A helical minibinder against a GyrI-like domain-containing protein

The surface covered by the binder on this target, a GyrI-like domain-containing protein from Micrococcales, is assembled from helices, strands and loops. Aromatic and aliphatic side chains make up much of it, interspersed with prolines and acidic residues. The binder was a 68-residue miniprotein with two helices. All structures and binding outcomes described here were computed predictions, and none was measured in an experiment.

Target sequence: MTDASTPVLLTIAPMTVAVLRETVPVAALTEFFDRAFTMVPSVLAQQGIVAAGPPMAVYSGVPSGVATVAAGVPTATPVSPVHGVSSLTLPAGRVARVIHRGAYDALGESYQALTDWLHEQGLEPGPMMWESYLTEPTPGGDPADLLTEITWPLAR

Starting binder sequence: MKKLTKEEIEKLFEEQKKKNKELLERVFKEADEKGMTEEEKFKALREAMLTVIAWMVYYYMLLAMAEN

Predicted complex (target, then binder):
Amino acid sequence: MTDASTPVLLTIAPMTVAVLRETVPVAALTEFFDRAFTMVPSVLAQQGIVAAGPPMAVYSGVPSGVATVAAGVPTATPVSPVHGVSSLTLPAGRVARVIHRGAYDALGESYQALTDWLHEQGLEPGPMMWESYLTEPTPGGDPADLLTEITWPLAR
Amino acid sequence: MKKLTKEEIEKLFEEQKKKNKELLERVFKEADEKGMTEEEKFKALREAMLTVIAWMVYYYMLLAMAEN
């Protein structure tokens, strides 16, 4: 069940994230995220760096068989690059932001609603976007209670 | 709600990885069989990608909570 909040426009500061970032075939996304969410926490632990926020996925462009994706967590300080993990600075500037409430099978509906809303506002989204997974899941929790923050920087 | 054990979460995660791969394979196969336009293919691929990414993150977070 999809329950997207009303989108907002806001201006954000730059954000440093520790990520594994690759261009991969879409068919290989499961394997990429397996590796990313094993490696990023391991590198941070080895360097004594604590996550400064919830896990995130960053993606650019239009998937057309391949996708450029990054997976990781925000950090207060950059990571020393190792094992493919490095720091990415998410851009400052104007963004559209919406909260998706519910199970992830319906995320596409929230993105469609956000795209329609941006069109109605006369705004053009840029090629980069990210999701922040706000809900700390509990064993036995209900996916209907999950909150996903979608952030989409504007092109202009 | 009932608290799941780490082993139960791992089993659910393996089931979800299988569903994720089946979703991606189905989207690619249906795009070819249905004669989708490039725009239709893009929309379907994006939706499948978003679903896969979100479930992978969910289960990695859930496993991290079970270890604590």

Each round applied mutations to the best design so far, initially the starting binder, and was judged against it.

1. L50Y and M65H changed the binder's second helix, where Leu50 lay against target Tyr59 and Tyr111, and Met65 against target Glu136. When they were applied, predicted binding went down, and the starting design was kept. The variant could not be placed reliably on the target, so no contacts were available to explain the loss.

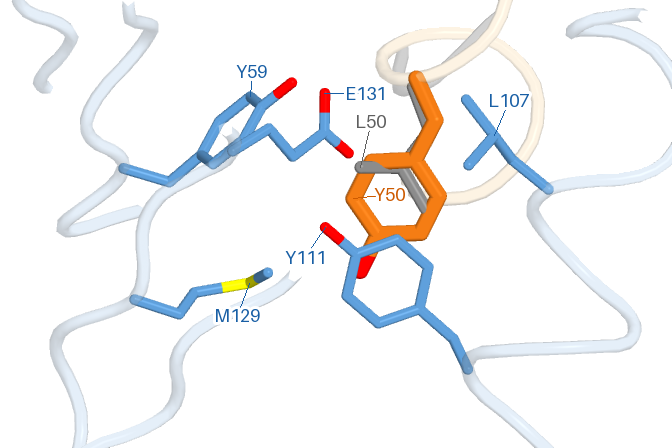
L50Y beside target Tyr59, Tyr111 and Met129, with the old side chain in gray, the new one in orange and target residues in blue. Dashes in these pictures mark polar contacts in a single prediction; the text goes by what most predictions agree on, which may be fewer bonds.

2. L50D and M65F put an acid in place of the leucine that touched target Tyr59 and Tyr111, and a phenyl ring in place of the methionine beside target Glu136. With these in place, the binder was predicted to underperform the starting design. Its position was again uncertain. Burying a carboxylate among aromatic rings is generally costly, which may have contributed.

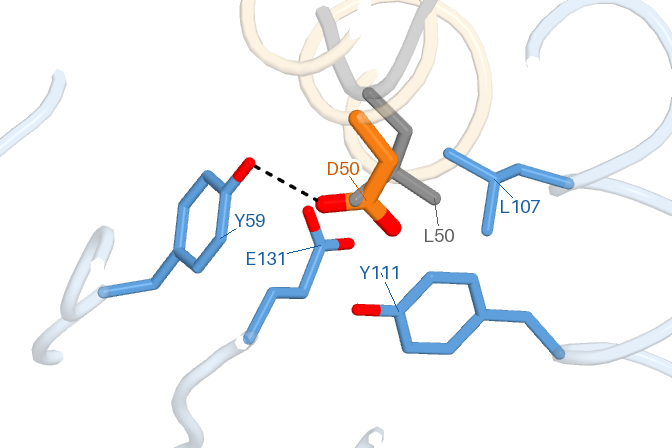
L50D with target Tyr59, Leu107, Tyr111 and Glu131.

3. N20K and F28Y altered the first helix, where Asn20 grazed target Thr30 and Phe28 rested on target Val26. For this pair, the computed verdict on binding was unfavorable, and neither was kept. No dependable arrangement of the complex emerged, leaving the cause open.

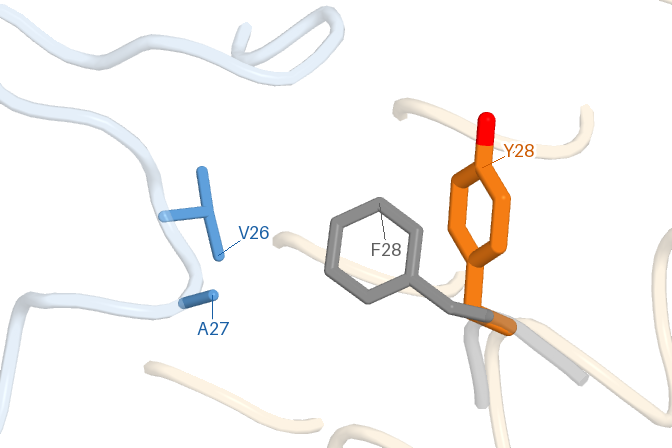
F28Y near target Val26 and Ala27, with the variant laid onto the earlier design's pose.

4. F13K replaced a first-helix phenylalanine that had no steady target contact, and I53S a second-helix isoleucine that touched target Phe33. The direction of predicted binding was sharply upward, and this became the best design so far. Lys13 formed a salt bridge with target Asp34, which binder Tyr60 no longer reached. Ser53 stayed against Phe33 and hydrogen-bonded to target Tyr59, while binder Leu45 and Arg46 gained contacts. The new charge pair, closer seating around a smaller side chain, or both could account for the gain.

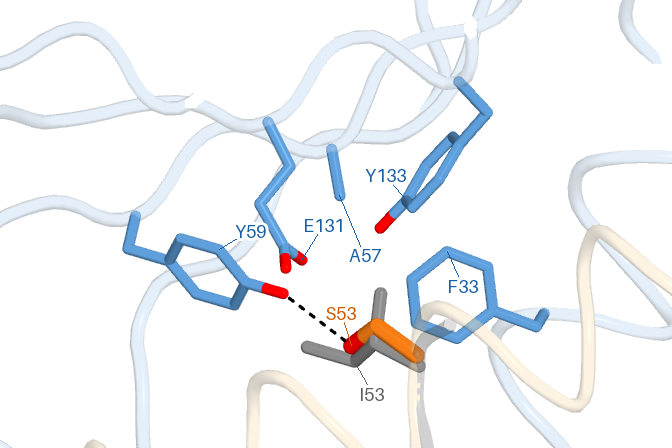
I53S among target Phe33, Tyr59, Glu131 and Tyr133.

5. F28L, F42A and R46L came next. Binder Phe28 now only skimmed target Ser64 and Gly65, and Phe42 covered target Val62 and Pro63. Binder Arg46 lay along target Tyr59, Pro63, Tyr111 and Met129 and hydrogen-bonded to the Gly61 backbone. The variant's predicted affinity increased, and all three mutations were carried forward. Leu28 remained marginal, Ala42 kept Pro63, and Leu46 kept Tyr59, Tyr111 and Met129, while binder Lys43 gained a hydrogen bond to target Gln112. Leucine plausibly suited this largely nonpolar patch better than a charged arginine, although its effect was not isolated.

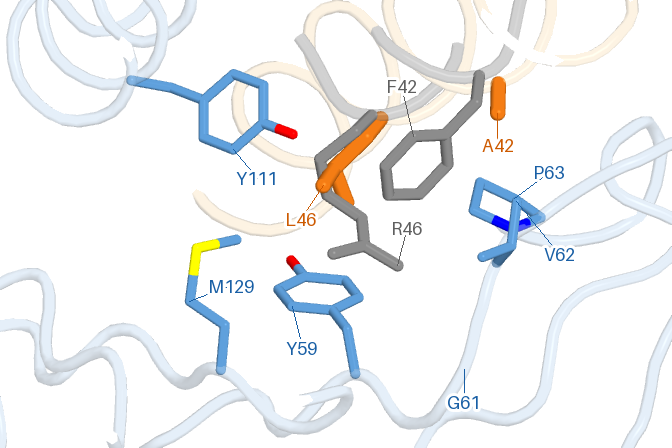
R46L and F42A with target Tyr59, Val62, Pro63, Tyr111 and Met129.

6. E47M, M49F and S53T changed the middle of the second helix. Glu47 had touched target Gly108 and Tyr111; Met49 had nestled among target Val26, Leu29, Tyr59, Pro63 and Ala67; and Ser53 had met target Phe33 and Tyr59. The mutations rendered the binder less potent in the prediction and were dropped. The new residues kept those partners, and Thr53 added target Ala57 and Tyr133, so lost contacts did not explain the result. Crowding by the larger side chains at 49 and 53 was one possibility.

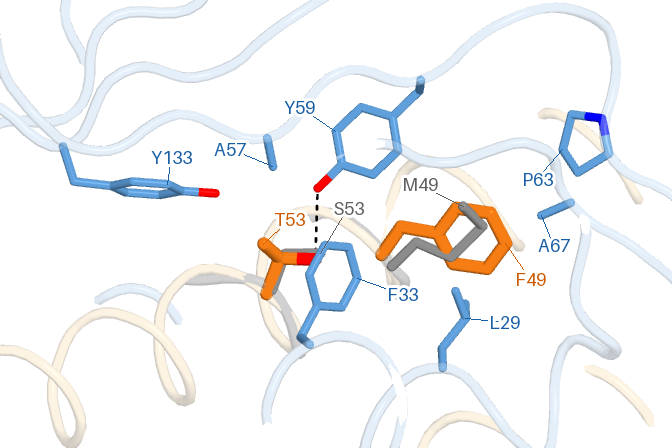
M49F and S53T with target Leu29, Phe33, Tyr59, Pro63 and Tyr133.

7. W55I and Y58V exchanged aromatic residues for smaller, branched ones. Trp55 had leaned on target Tyr104 and hydrogen-bonded to Asp105, and Tyr58 had contacted target Tyr104, Pro137 and Leu146. Once both were applied, modelled binding fell steeply, so the aromatics stayed. Ile55 scarcely reached Tyr104 and could not make the hydrogen bond, while Val58 lost Leu146. The broad rings probably covered this region in a way that short aliphatic groups could not.

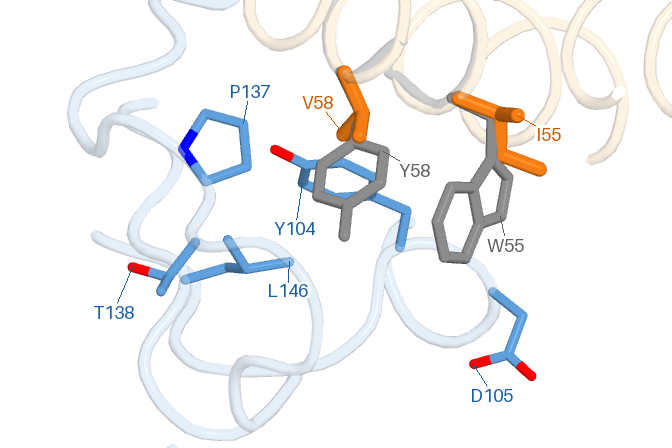
Y58V and W55I beside target Tyr104, Asp105, Pro137 and Leu146.

8. L50F enlarged a leucine surrounded by target Tyr59, Leu107, Tyr111, Met129 and Glu131, and S53A removed the hydroxyl that bonded to target Tyr59. With both in place, the binder roughly matched the best design so far in predicted binding and did not replace it. Phe50 retained those neighbours except Glu131, and Ala53 still touched target Phe33. Unless the mutations offset each other, position 50 could accommodate a nonpolar ring and the serine's hydrogen bond was dispensable.

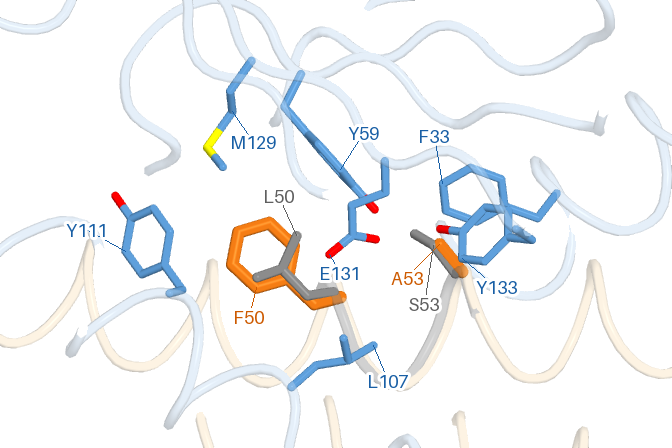
L50F and S53A with target Phe33, Tyr59, Leu107, Tyr111 and Met129.

9. L46F, M49A and S53A altered residues that all met target Tyr59. Leu46 also touched target Tyr111 and Met129, Met49 reached into the hollow around target Leu29, Pro63 and Ala67, and Ser53 adjoined target Phe33. The predicted verdict was unfavorable, and the set was discarded. Phe46 added Pro63 and Ala53 kept Phe33, but Ala49 only brushed Leu29 and Tyr59. Since S53A had been tolerated in round 8, the space vacated by methionine seemed the likeliest cause, with a cost from Phe46 not excluded.

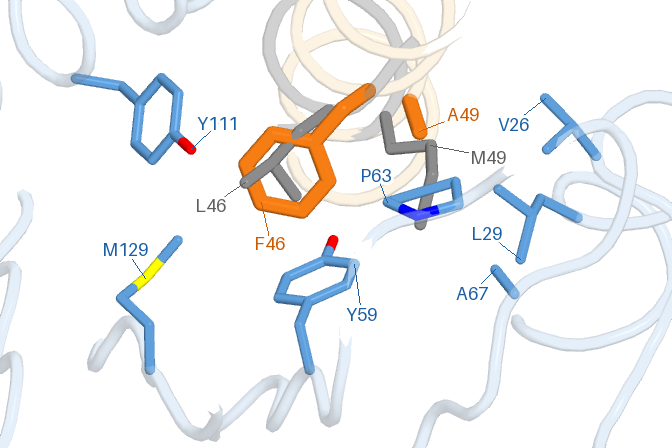
L46F and M49A with target Leu29, Tyr59, Pro63, Ala67 and Tyr111.

10. K17L, A42M and L46I were tried together. Lys17 had touched target Thr30 and paired with Asp34, Ala42 had met target Pro63, and Leu46 had rested on target Tyr59, Tyr111 and Met129. Computed binding moved downward, and none was retained. Leu17 gave up the salt bridge, Met42 added target Val62, and Ile46 touched Pro63 and Tyr111 but lost Tyr59 and Met129. Either the missing charge or the different branching at 46 could have been responsible.

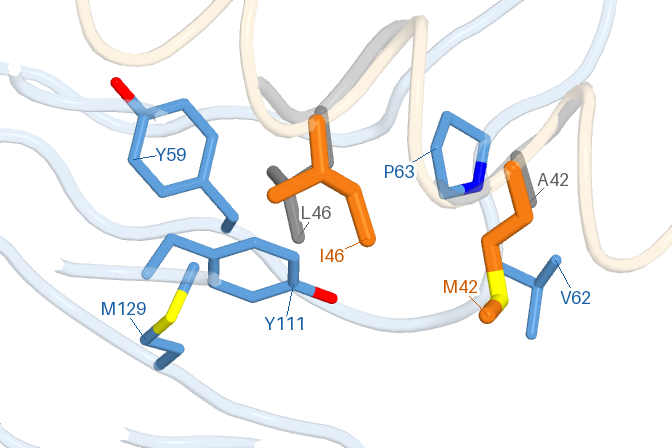
L46I and A42M with target Tyr59, Val62, Pro63, Tyr111 and Met129.

11. K43L replaced a lysine hydrogen-bonded to target Gln112, and L45N a leucine lying on the target loop at Pro63 and Ser64. The variant's expected affinity decreased relative to the best design so far, which stood. Leu43 touched target Tyr111 instead of Gln112, and Asn45 kept only Pro63. Binder Leu46 and Leu50 also lost target Met129, suggesting that the changes loosened the neighbouring packing.

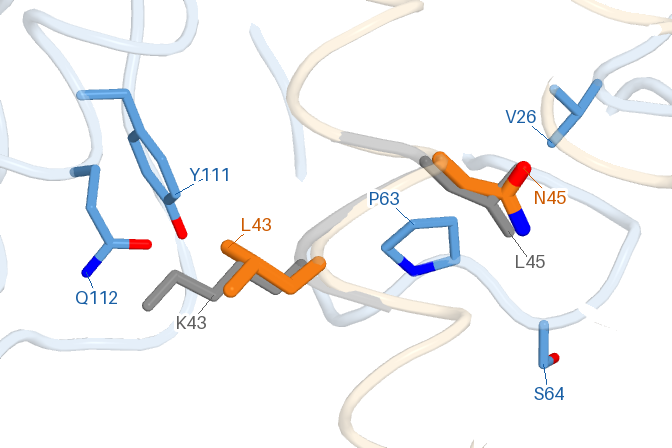
L45N and K43L near target Pro63, Ser64, Tyr111 and Gln112.

12. L50N and M56R made nonpolar positions polar. Leu50 had sat in the target cluster of Tyr59, Leu107, Tyr111, Met129 and Glu131, and Met56 against target Thr30, Phe33 and Asp34. The pair left the binder far less potent in modelled binding and was rejected. Asn50 hydrogen-bonded to the tyrosines but lost Leu107 and Met129. Arg56 formed a salt bridge with Asp34 while binder Lys13 lost its own. The new polar bonds probably failed to repay the cost of shedding water and giving up hydrophobic contact.

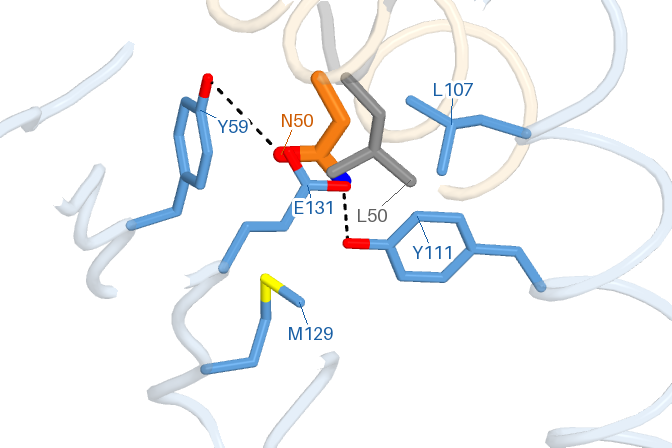
L50N among target Tyr59, Leu107, Tyr111, Met129 and Glu131.

13. M56A shortened the methionine on target Thr30, Phe33 and Asp34, and M61F replaced one touching target Pro55 and Pro137. When the two were introduced, predicted binding declined, and the round 5 design remained. Ala56 kept only Phe33, whereas Phe61 held the prolines and added target Glu136. The contacts pointed to lost coverage at 56 as the more likely cause.

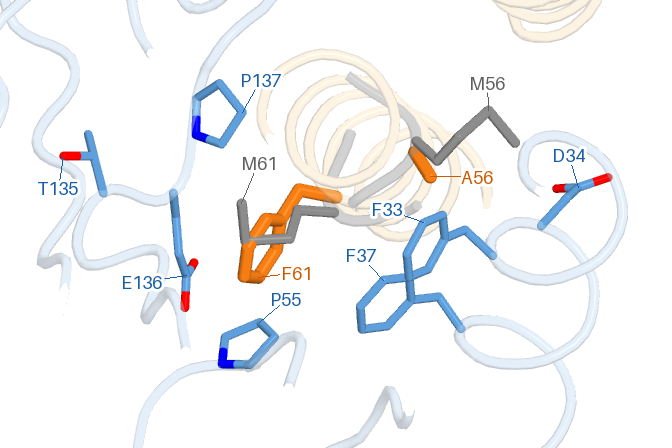
M61F and M56A with target Phe33, Asp34, Pro55, Glu136 and Pro137.

14. L45S shrank the residue on target Pro63 and Ser64, while S53L enlarged the one beside target Phe33 and Tyr59. Carrying both, the binder was predicted to fall far short of the best design so far, and they were set aside. Ser45 lost Ser64. Leu53 contacted target Phe33, Ala57 and Tyr59 without a hydrogen bond, and contacts shifted at binder positions 42, 46 and 47. Bulk at 53 may have displaced the helix, consistent with round 4, though the loss at 45 could also have mattered.

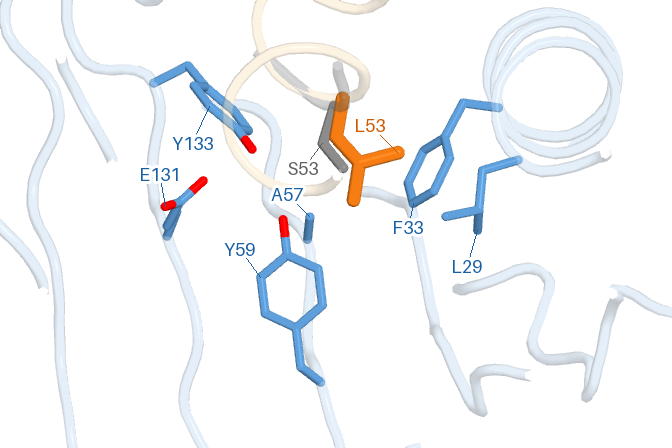
S53L among target Phe33, Ala57, Tyr59 and Tyr133.

15. K2E, K41R and S53D formed the next set. Lys2 had only grazed target Pro139 and Gly140, and Lys41 target Ser64, whereas Ser53 engaged target Phe33 and Tyr59. The computed verdict went against the set, and it was not adopted. Glu2 and Arg41 stayed peripheral, and Asp53 preserved the hydrogen bond to Tyr59. A likely penalty was the placement of a negative charge in an aromatic site near target Glu131.

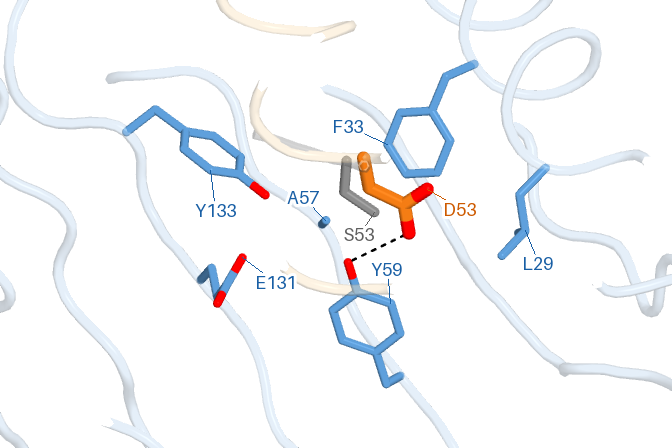
S53D with target Phe33, Tyr59, Glu131 and Tyr133.

16. V57A trimmed a valine touching target Phe37, Pro55 and Tyr133, and M61F again replaced the methionine on target Pro55 and Pro137. Predicted binding moved upward, making this the best design so far. Binder Ala57 kept Phe37 and Tyr133, Phe61 spanned target Pro55, Glu136 and Pro137, and binder Met56 gained Phe37. Aromatic rings sit well against proline, and alanine favors a helix and may have made room for the ring one turn away. M61F had also appeared in round 13, so any benefit from it evidently depended on, or could be outweighed by, its companion.

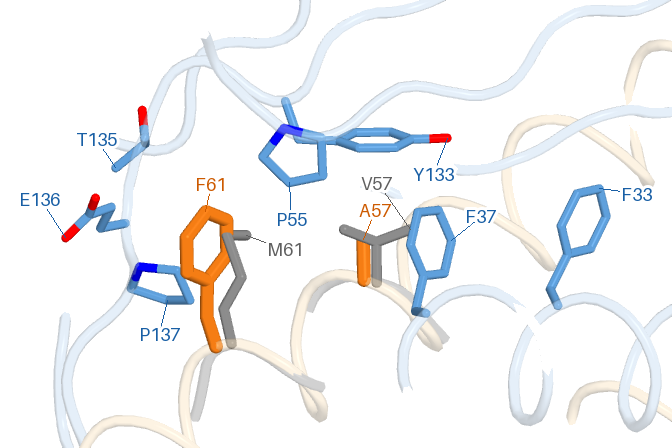
M61F and V57A with target Phe37, Pro55, Tyr133, Glu136 and Pro137.

17. W55I removed the indole that met target Tyr104 and Asp105, and A57V restored valine beside target Phe37 and Tyr133. The variant's computed affinity was lower than that of the round 16 design, which was retained. Val57 regained target Pro55, and Ile55 touched Tyr104 without bonding to Asp105. Binder Lys21 also lost its salt bridge to target Glu31. Together with round 7, this suggested a preference for tryptophan, although undoing V57A may have shared the cost.

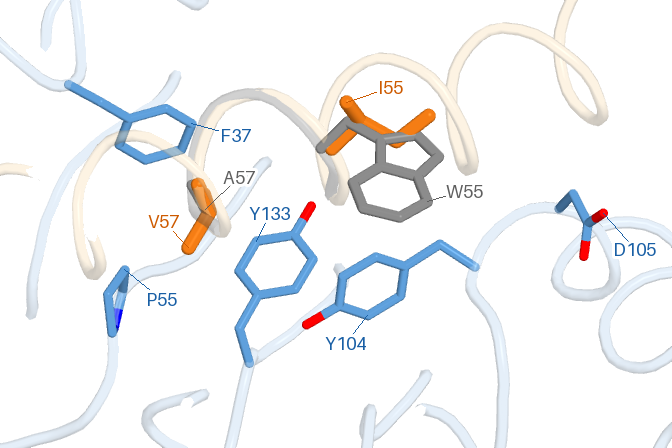
A57V and W55I with target Phe37, Pro55, Tyr104, Asp105 and Tyr133.

18. L4S, L24K and M49I changed scattered nonpolar contacts. Leu4, in the binder's opening loop, had touched target Pro139; Leu24 had touched target Val26; and Met49 had lain among target Leu29, Tyr59, Pro63 and Ala67, with a backbone hydrogen bond to Tyr59. The mutations made the binder much less potent by prediction and were not kept. No trustworthy pose was obtained, so a charge beside Val26 or a poor fit of branched isoleucine remained conjecture.

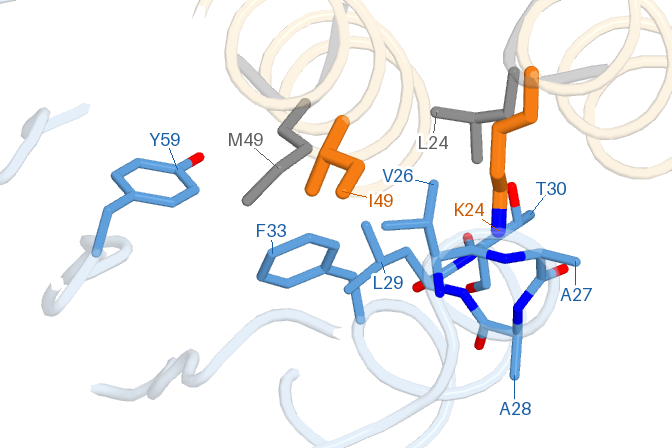
M49I and L24K near target Val26, Leu29, Phe33 and Tyr59, with the variant laid onto the earlier design's pose.

The best design overall was that of round 16, carrying F13K, F28L, F42A, R46L, I53S, V57A and M61F. Its predicted binding was far better than that of the start, and its interface was modelled with confidence.

Final binder sequence: MKKLTKEEIEKLKEEQKKKNKELLERVLKEADEKGMTEEEKAKALLEAMLTVSAWMAYYYFLLAMAEN

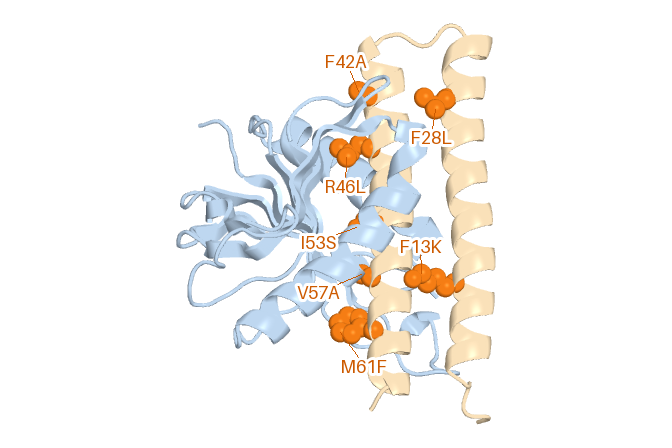
The whole final complex, with the target in pale blue, the binder in pale orange and side chains that differ from the start as orange spheres.

Because mutations always came in groups, the preferences at single positions were inferences. The predictions favored a second helix with a hydrophobic face: Leu46 and Leu50 against target Tyr59 and Tyr111, flexible Met49 reaching target Leu29 and Ala67, and Met56 over target Phe33 and Phe37. Between these larger residues they favored small ones, with serine or perhaps alanine at binder position 53 and alanine at 57. Aromatic side chains suited the rest of the face, with Trp55 and Tyr58 around target Tyr104, and Phe61 against target Pro55 and Pro137. On the first helix, the favored design set Lys13, Lys17 and Lys21 opposite the target's acidic Glu31 and Asp34.

The predictions disfavored designs with bulk or charge at binder position 53, a polar residue at 45 or 50, a replacement for methionine at 49 or 56, or short branched side chains at 55 and 58. Added hydrogen bonds appeared to be a poor substitute for well-fitted nonpolar packing on this surface.